# Designing a nanobody against the FDX-ACB domain of phenylalanine–tRNA ligase

Our target is the FDX-ACB domain of the phenylalanine–tRNA ligase beta subunit from Bartonella henselae.

Target sequence: SSLQMVRRDFAFVVDKMVDSSLIVRAASGADKKLIHSVQVFDVFEDLSLGEEKKSVAIEVALQPIERTLTDEDIEELALKLVENVTRMTGASLR

Starting nanobody, numbered sequentially like the target rather than by antibody convention: QVQLAESGGGLVQAGGSLRLSCAASGRIDSFNILGWFRQAPGKERDFVAGIVTADGYTYYADSVKGRFTITRDNYKNTLYLQMDSLKPEDTAVYYCKGIRIDPRKRKKYAVWGQGTLVTVSS

The two are predicted to dock like this:
Amino acid sequence: SSLQMVRRDFAFVVDKMVDSSLIVRAASGADKKLIHSVQVFDVFEDLSLGEEKKSVAIEVALQPIERTLTDEDIEELALKLVENVTRMTGASLR
Amino acid sequence: QVQLAESGGGLVQAGGSLRLSCAASGRIDSFNILGWFRQAPGKERDFVAGIVTADGYTYYADSVKGRFTITRDNYKNTLYLQMDSLKPEDTAVYYCKGIRIDPRKRKKYAVWGQGTLVTVSS
């Protein structure tokens, strides 16, 4: 596709039992056509997050197929992604 | 609230095998994610292995990958950890943990077992 890829970062607070692979899996599944890739770029563990918690940061790359994405399209995707990650992992958006 | 209780710990020589059990007081598939942690003396509690109950997806800490296997039995309401090729570094108190997520109430909570000691001698 010649359409420009859009990248957005998300950070989630999750139980330490939730491996980054579950977050990637849940995020990727939110929109299999639009989401090109999901990559973890930071994992942060500190007592300031609360005991048994960690922060996982991901970069989501969106590859438009038919048309350029509007701000509304991106916001809708973000809400869908956060909802799916929350539902599947119990994550809280940071 | 469903309770969890571990058993099967003990003393084993390096290279040996051991199977841990984690019995639930109710339906084990009421948890969304089940897993094992371990705590060696003087260290923080570390993740070992997890399983997603809905589809059986499993994942492991790098240090145990290929040597440990997490499984479950919904009829017996029991989570298992098969530990093969044990090393002295695996010596720890092992804990099972369950997370329940209620998306309608947007609530999550965790249940821990009380632990079972595994000692691996050289």

Every structure and effect we discuss is a model's prediction, plausible but untested by experiment.

## 1. Tyrosine 59 to arginine, isoleucine 99 to proline, isoleucine 101 to phenylalanine

We begin with three mutations in the nanobody. Tyr59, in CDR2, hydrogen-bonds to the backbone of the target's Met17 and packs against its Asp19 and Leu22. In CDR3, Ile99 rests on the target's Asp15 and Met17, and Ile101 on its Thr89 and Gly90.

This variant scores far below the starting design, which remains our incumbent, the best so far. The model cannot place it with confidence, and we cannot tell which mutation is responsible.

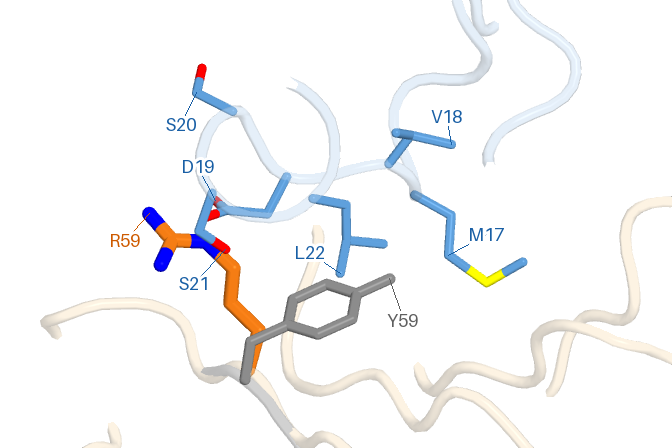
Tyrosine 59 to arginine, laid onto the earlier pose near the target's Met17, Asp19 and Leu22, with the old side chain gray, the new one orange and target residues blue. Here and below, any dashes link polar atoms that lie close in one sampled model; some don't hold up in repeat predictions, and the text doesn't count them.

## 2. Tyrosine 59 to histidine

Now let's change Tyr59 alone, that same partner of the target's Met17, Asp19 and Leu22, to histidine.

The variant ranks far worse, and no reliable pose emerges. Histidine is aromatic too, but shorter and more polar, so it probably cannot both reach the backbone and cover the leucine.

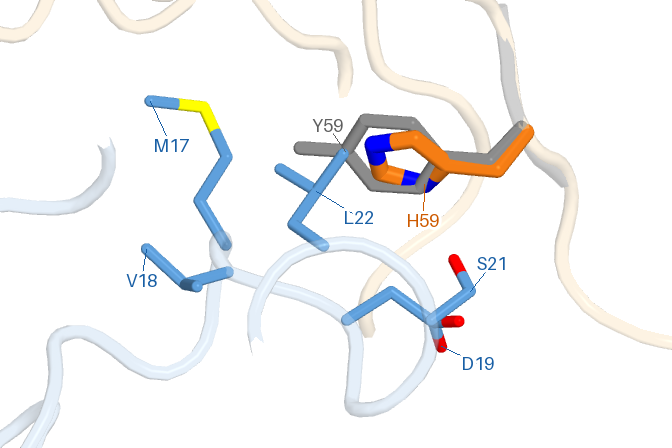
Tyrosine 59 to histidine, laid onto the earlier pose beside the target's Met17, Asp19 and Leu22.

## 3. Aspartate 29 to serine

Over in CDR1, Asp29 has no lasting contact with the target. What happens if it becomes serine?

The ranking is essentially unchanged, and we keep the incumbent. Serine finds no partner either, which suggests that this charge contributes little.

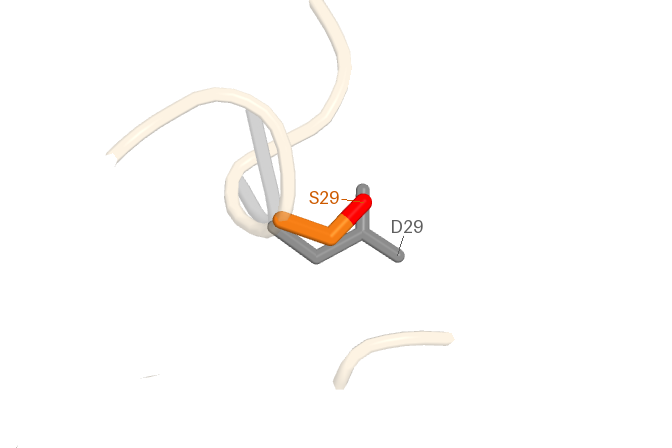
Aspartate 29 to serine, with no target residue near enough to show.

## 4. Aspartate 55 to serine

We make the same substitution in CDR2, where Asp55 forms a salt bridge with Arg25 on a target helix.

This mutation is predicted to destabilize the complex severely, leaving the binding mode uncertain. Serine can hydrogen-bond but has no charge to offer the arginine, so the lost salt bridge is the likely cause.

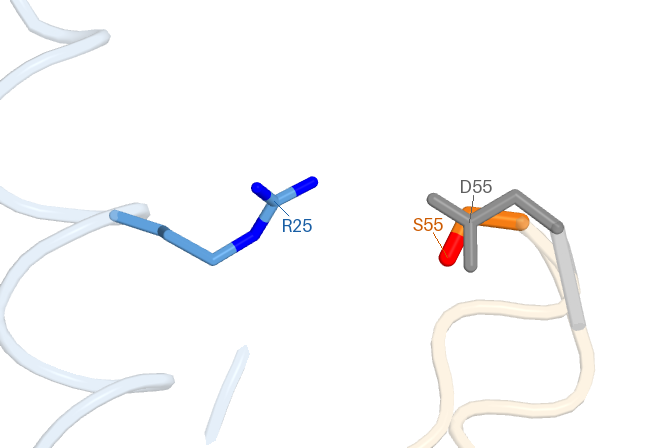
Aspartate 55 to serine, shown with the target's Arg25.

## 5. Aspartate 55 to glutamate

Suppose we keep the negative charge that pairs with the target's Arg25 and lengthen the side chain by one carbon, to glutamate.

The variant falls far below the incumbent, again without a trustworthy pose. Charge alone is evidently insufficient; the shorter aspartate may hold its carboxylate just where the arginine needs it.

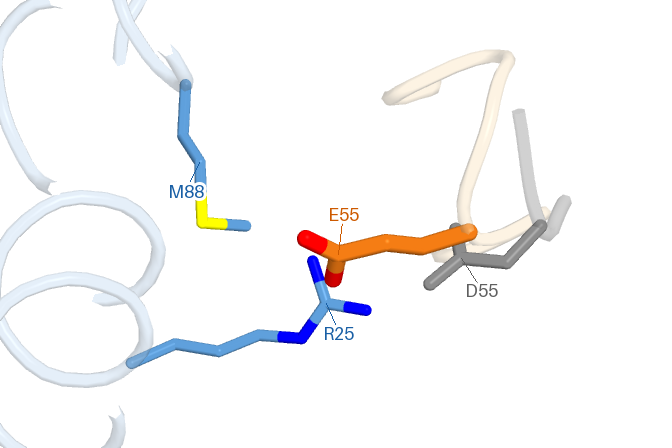
Aspartate 55 to glutamate, laid onto the earlier pose near the target's Arg25 and Met88.

## 6. Valine 52 to isoleucine

Still in CDR2, Val52 packs against Leu22 of the target helix. Isoleucine keeps its branched, nonpolar character and adds one carbon.

It ranks far worse, and the model settles on no clear arrangement. With the nanobody's Tyr57 and Tyr59 also gathered around that leucine, there may be no room to spare.

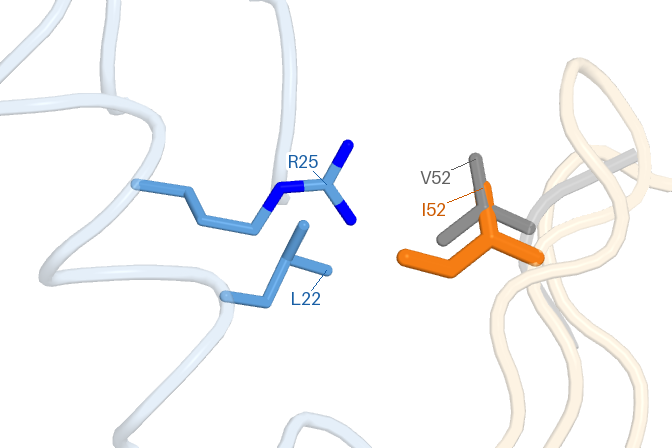
Valine 52 to isoleucine, beside the target's Leu22 and Arg25.

## 7. Isoleucine 33 to leucine, isoleucine 99 to leucine

Here two isoleucines become leucines. Ile33, in CDR1, touches the target's Met17, while Ile99 lies against both Met17 and Asp15.

Together they are predicted to stabilize the complex, and this variant becomes the incumbent. Leu99 keeps the same partners, while Leu33 holds Met17 and also reaches the target's Leu22. Moving the branch outward may fit this hydrophobic patch better, though we cannot divide the credit between the mutations.

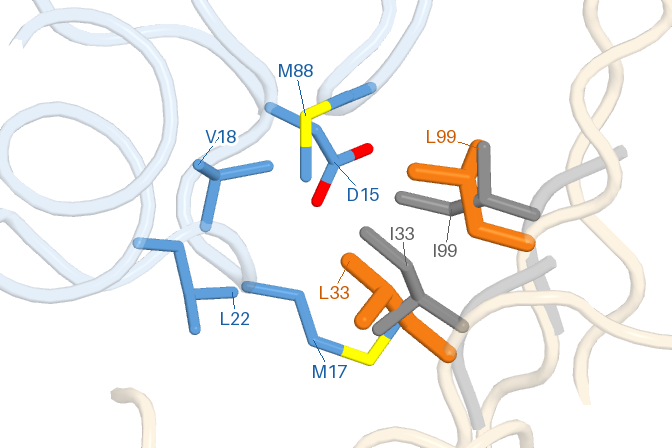
Isoleucines 33 and 99 to leucine, with the target's Asp15, Met17, Val18, Leu22 and Met88.

## 8. Tyrosine 109 to threonine

With both leucines in place, we turn to Tyr109, a CDR3 residue with no persistent target contact, and make it threonine.

The variant scores about level with the incumbent and is not adopted. Threonine also stays clear of the target. Elsewhere, the nanobody's Lys97 loses its salt bridge to the target's Glu52, a hint that this pairing is dispensable.

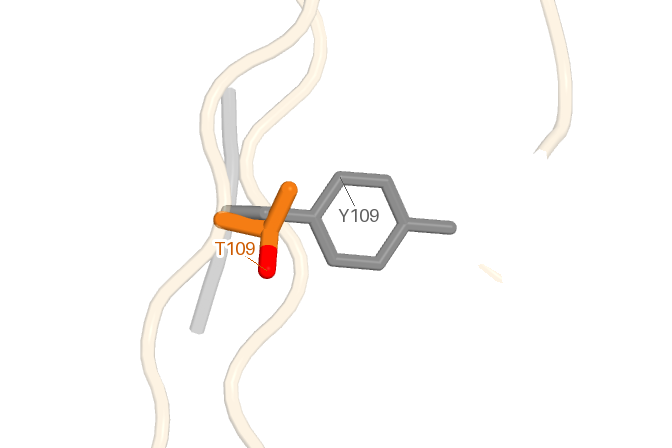
Tyrosine 109 to threonine, with no target residue close enough to draw.

## 9. Leucine 33 to methionine, tyrosine 57 to threonine, leucine 99 to lysine

These mutations span all three CDRs. Leu33 contacts the target's Met17 and Leu22, and Leu99 its Asp15 and Met17. In the incumbent, Tyr57 hydrogen-bonds to the target's Ser21 and leans on Leu22.

The combination ranks far worse and cannot be confidently positioned. Removing a ring from Leu22 or putting a charge beside Met17 could each hurt, but these effects are not separated here.

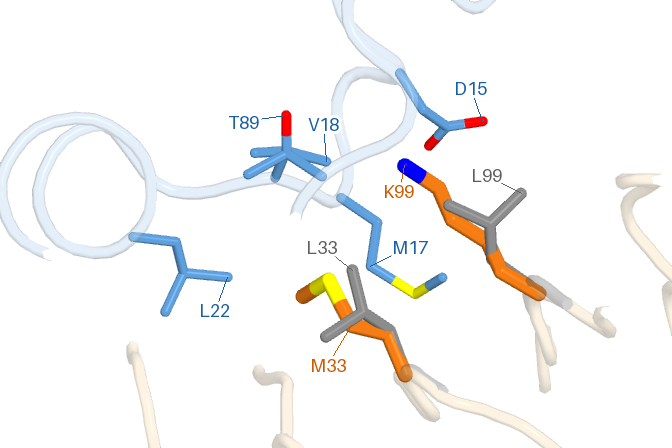
Leucine 33 to methionine and leucine 99 to lysine, laid onto the earlier pose near the target's Asp15, Met17 and Leu22.

## 10. Lysine 97 to tryptophan, lysine 108 to methionine

Consider two CDR3 lysines. Lys97 forms salt bridges with the target's Asp15 and Glu52 and packs on its Met17. Lys108 sits against the target's Gly90, hydrogen-bonding to its backbone, and is close to the like charge of the target's Lys53.

Replacing both is predicted to destabilize the complex greatly, and no convincing pose remains. One suspect is the bulky, uncharged tryptophan where a salt bridge to Asp15 stood, although methionine may contribute.

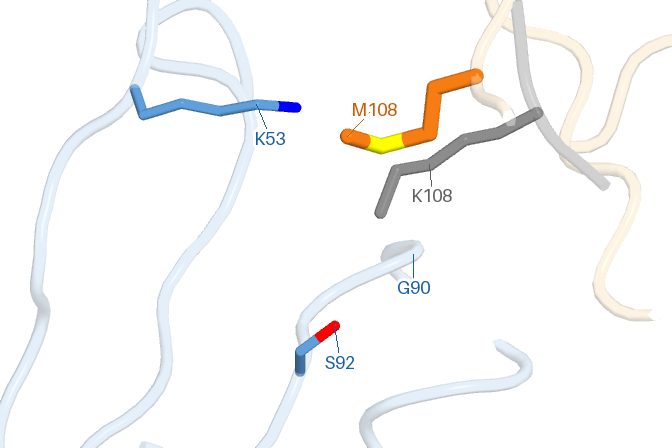
Lysine 108 to methionine, with the target's Lys53, Gly90 and Ser92.

## 11. Leucine 33 to phenylalanine, lysine 97 to asparagine, leucine 99 to isoleucine

All three of these nanobody residues touch the target's Met17. Leu33 also meets its Leu22, Leu99 its Asp15, and Lys97 pairs with its Asp15 and Glu52.

The variant scores far below the incumbent, with its placement unresolved. Isoleucine 99 was workable in the starting design, so crowding by phenylalanine or loss of the lysine's charge seems more likely.

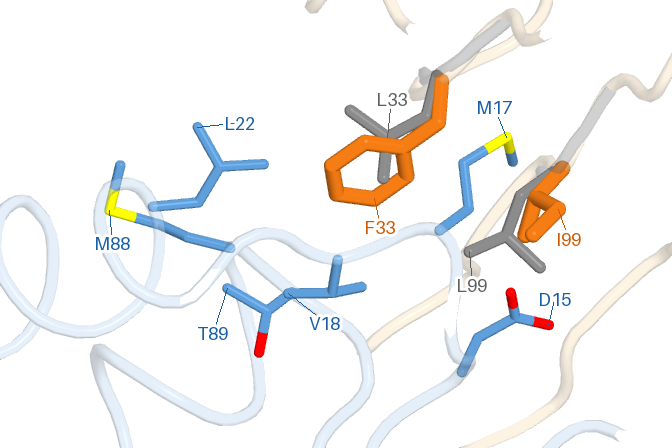
Leucine 33 to phenylalanine and leucine 99 to isoleucine, laid onto the earlier pose around the target's Asp15, Met17 and Leu22.

## 12. Aspartate 55 to tryptophan

Back at Asp55, the salt-bridge partner of the target's Arg25, we try tryptophan, whose ring can in principle stack against arginine.

This one ranks far worse and yields no dependable pose. Taken with serine and glutamate, it suggests that the position needs both a negative charge and a short reach.

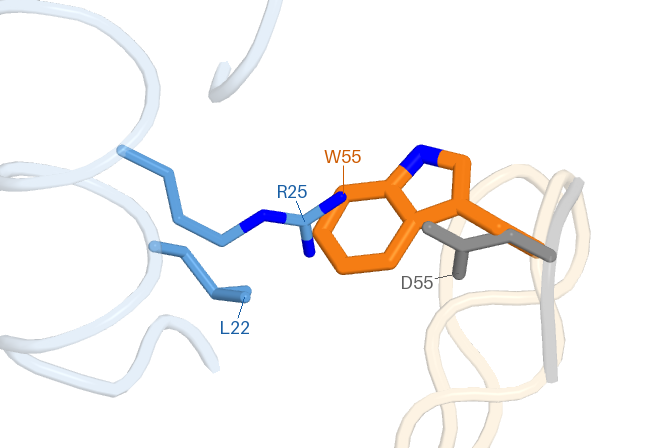
Aspartate 55 to tryptophan, laid onto the earlier pose by the target's Leu22 and Arg25.

## 13. Glycine 35 to methionine, tyrosine 57 to asparagine, tyrosine 59 to methionine

Gly35, in CDR1, only grazes the target's Met17. Tyr57 and Tyr59 both cover the target's Leu22, hydrogen-bonding to its Ser21 and Met17 backbone respectively.

The model predicts a much less stable complex and cannot fix its geometry. We have removed two rings and added bulk where there was no side chain, and any of these changes could be responsible.

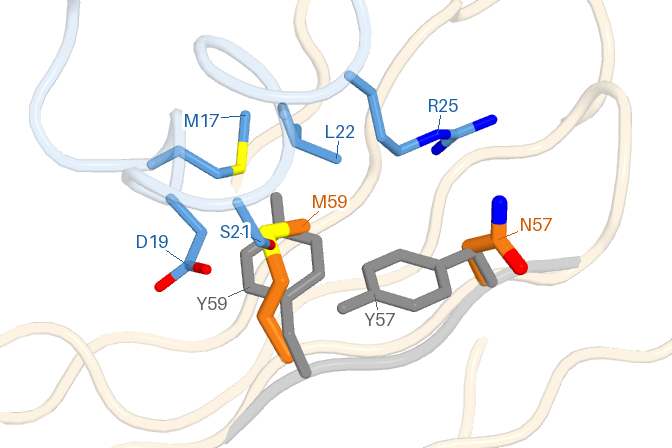
Tyrosine 57 to asparagine and tyrosine 59 to methionine, laid onto the earlier pose with the target's Met17, Ser21 and Leu22.

## 14. Alanine 54 to isoleucine

Ala54 lies next to Asp55 in CDR2 but makes no consistent target contact. We enlarge it to isoleucine.

The variant scores above the incumbent and takes its place. The contacts don't explain why: Ile54 makes no steady contact either, and the nanobody's Lys97 loses its salt bridge to the target's Glu52. An effect on CDR2's shape is possible, but that is conjecture.

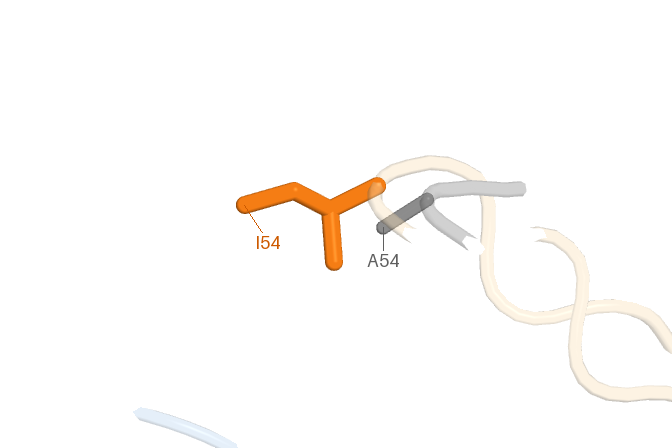
Alanine 54 to isoleucine, with no target residue within drawing range.

## 15. Tyrosine 57 to aspartate

Carrying Ile54 forward, we replace Tyr57 with aspartate. Recall that this tyrosine hydrogen-bonds to the target's Ser21 and packs on its Leu22.

The variant ranks worse, so the tyrosine stays. Asp57 loses both contacts and merely brushes the target's Arg25. The nanobody's Leu33 picks up the target's Val18, while Leu99 lets go of Met17. A glancing approach to an opposite charge apparently cannot repay the lost packing and hydrogen bond.

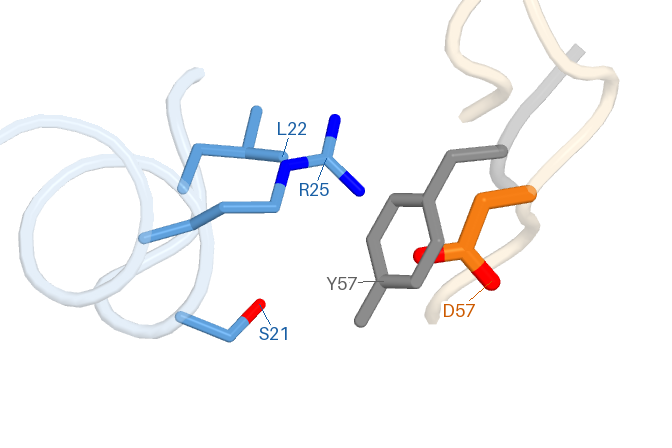
Tyrosine 57 to aspartate, beside the target's Ser21, Leu22 and Arg25.

## 16. Lysine 107 to glutamate, lysine 108 to proline, tyrosine 109 to threonine

Now we rewrite three consecutive CDR3 residues. Lys107 and Tyr109 have no stable target contacts. Lys108 packs and hydrogen-bonds at the target's Gly90, near the positive charge of the target's Lys53.

This variant ranks better and becomes the incumbent, with all three mutations. Pro108 keeps the Gly90 packing without the hydrogen bond, Glu107 just touches Lys53, and Thr109 makes no lasting contact. Relief of charge repulsion is a plausible reason, and proline may stiffen the loop. Thr109 alone made little difference earlier, but none of the three is isolated in this background.

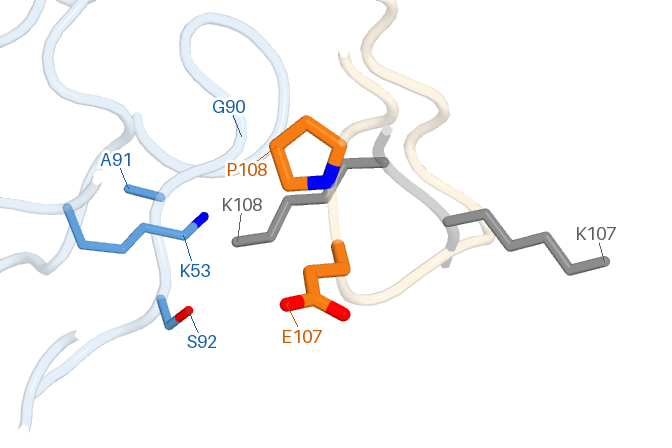
Lysine 108 to proline and lysine 107 to glutamate, with the target's Lys53, Gly90 and Ser92.

## 17. Tyrosine 57 to lysine

On this new background, Tyr57 still engages the target's Ser21 and Leu22, and we make it lysine.

The variant scores far below the incumbent. Lys57 holds no steady contact and the pose shifts, with Tyr59 leaving the target's Leu22 and Ile101 leaving its Gly90. As with aspartate, losing the ring probably matters, and a positive charge near the target's Arg25 may add to the cost.

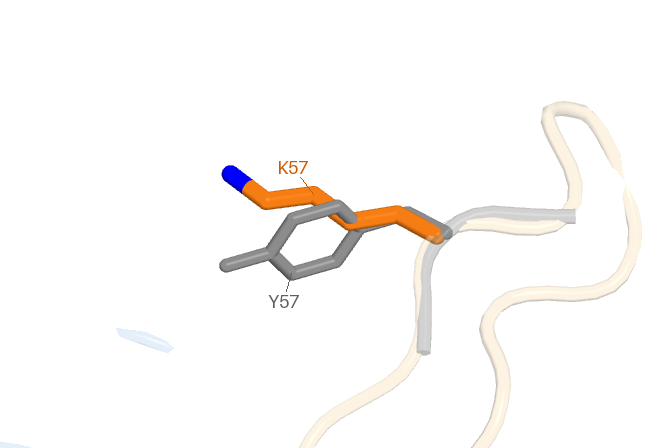
Tyrosine 57 to lysine, with the old binder laid onto the new pose and no target residue close enough to draw.

## What this target wants from a binder

The best design is variant 16, which carries Leu33, Ile54, Leu99, Glu107, Pro108 and Thr109. It ranks far better than the start, and its interface is predicted with confidence.

Its sequence: QVQLAESGGGLVQAGGSLRLSCAASGRIDSFNLLGWFRQAPGKERDFVAGIVTIDGYTYYADSVKGRFTITRDNYKNTLYLQMDSLKPEDTAVYYCKGLRIDPRKREPTAVWGQGTLVTVSS

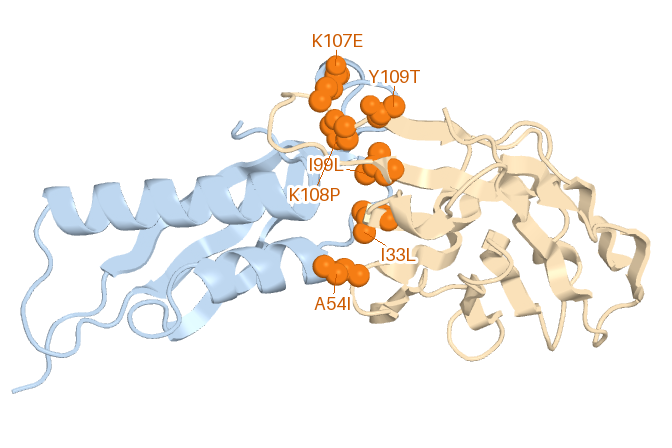
The whole final complex, with the target pale blue, the nanobody pale orange and the side chains that differ from the start as orange spheres.

The predictions favor close-fitting nonpolar cover for the target's Met17 and Leu22. The nanobody's framework Phe37 and Phe47 join Leu99 around Met17, while Leu33 and Val52 meet Leu22. Tyrosines suit positions 57 and 59, where each combines packing on Leu22 with a hydrogen bond, to the target's Ser21 and Met17 backbone respectively.

Around that core, the model favors a short acid, Asp55, for the target's Arg25. It also retains Lys97 for the target's Asp15, although that lysine was only replaced alongside other mutations. Ile101 and Pro108 cover the target's Gly90, and the predictions favor less positive charge facing its Lys53. Isoleucine is preferred to alanine at binder position 54, for reasons the contacts leave open.

What the predictions warn against is extra bulk at binder position 52, a longer or uncharged residue at 55, and giving up either CDR2 tyrosine. At those positions, even a conservative-looking mutation can carry a large predicted cost.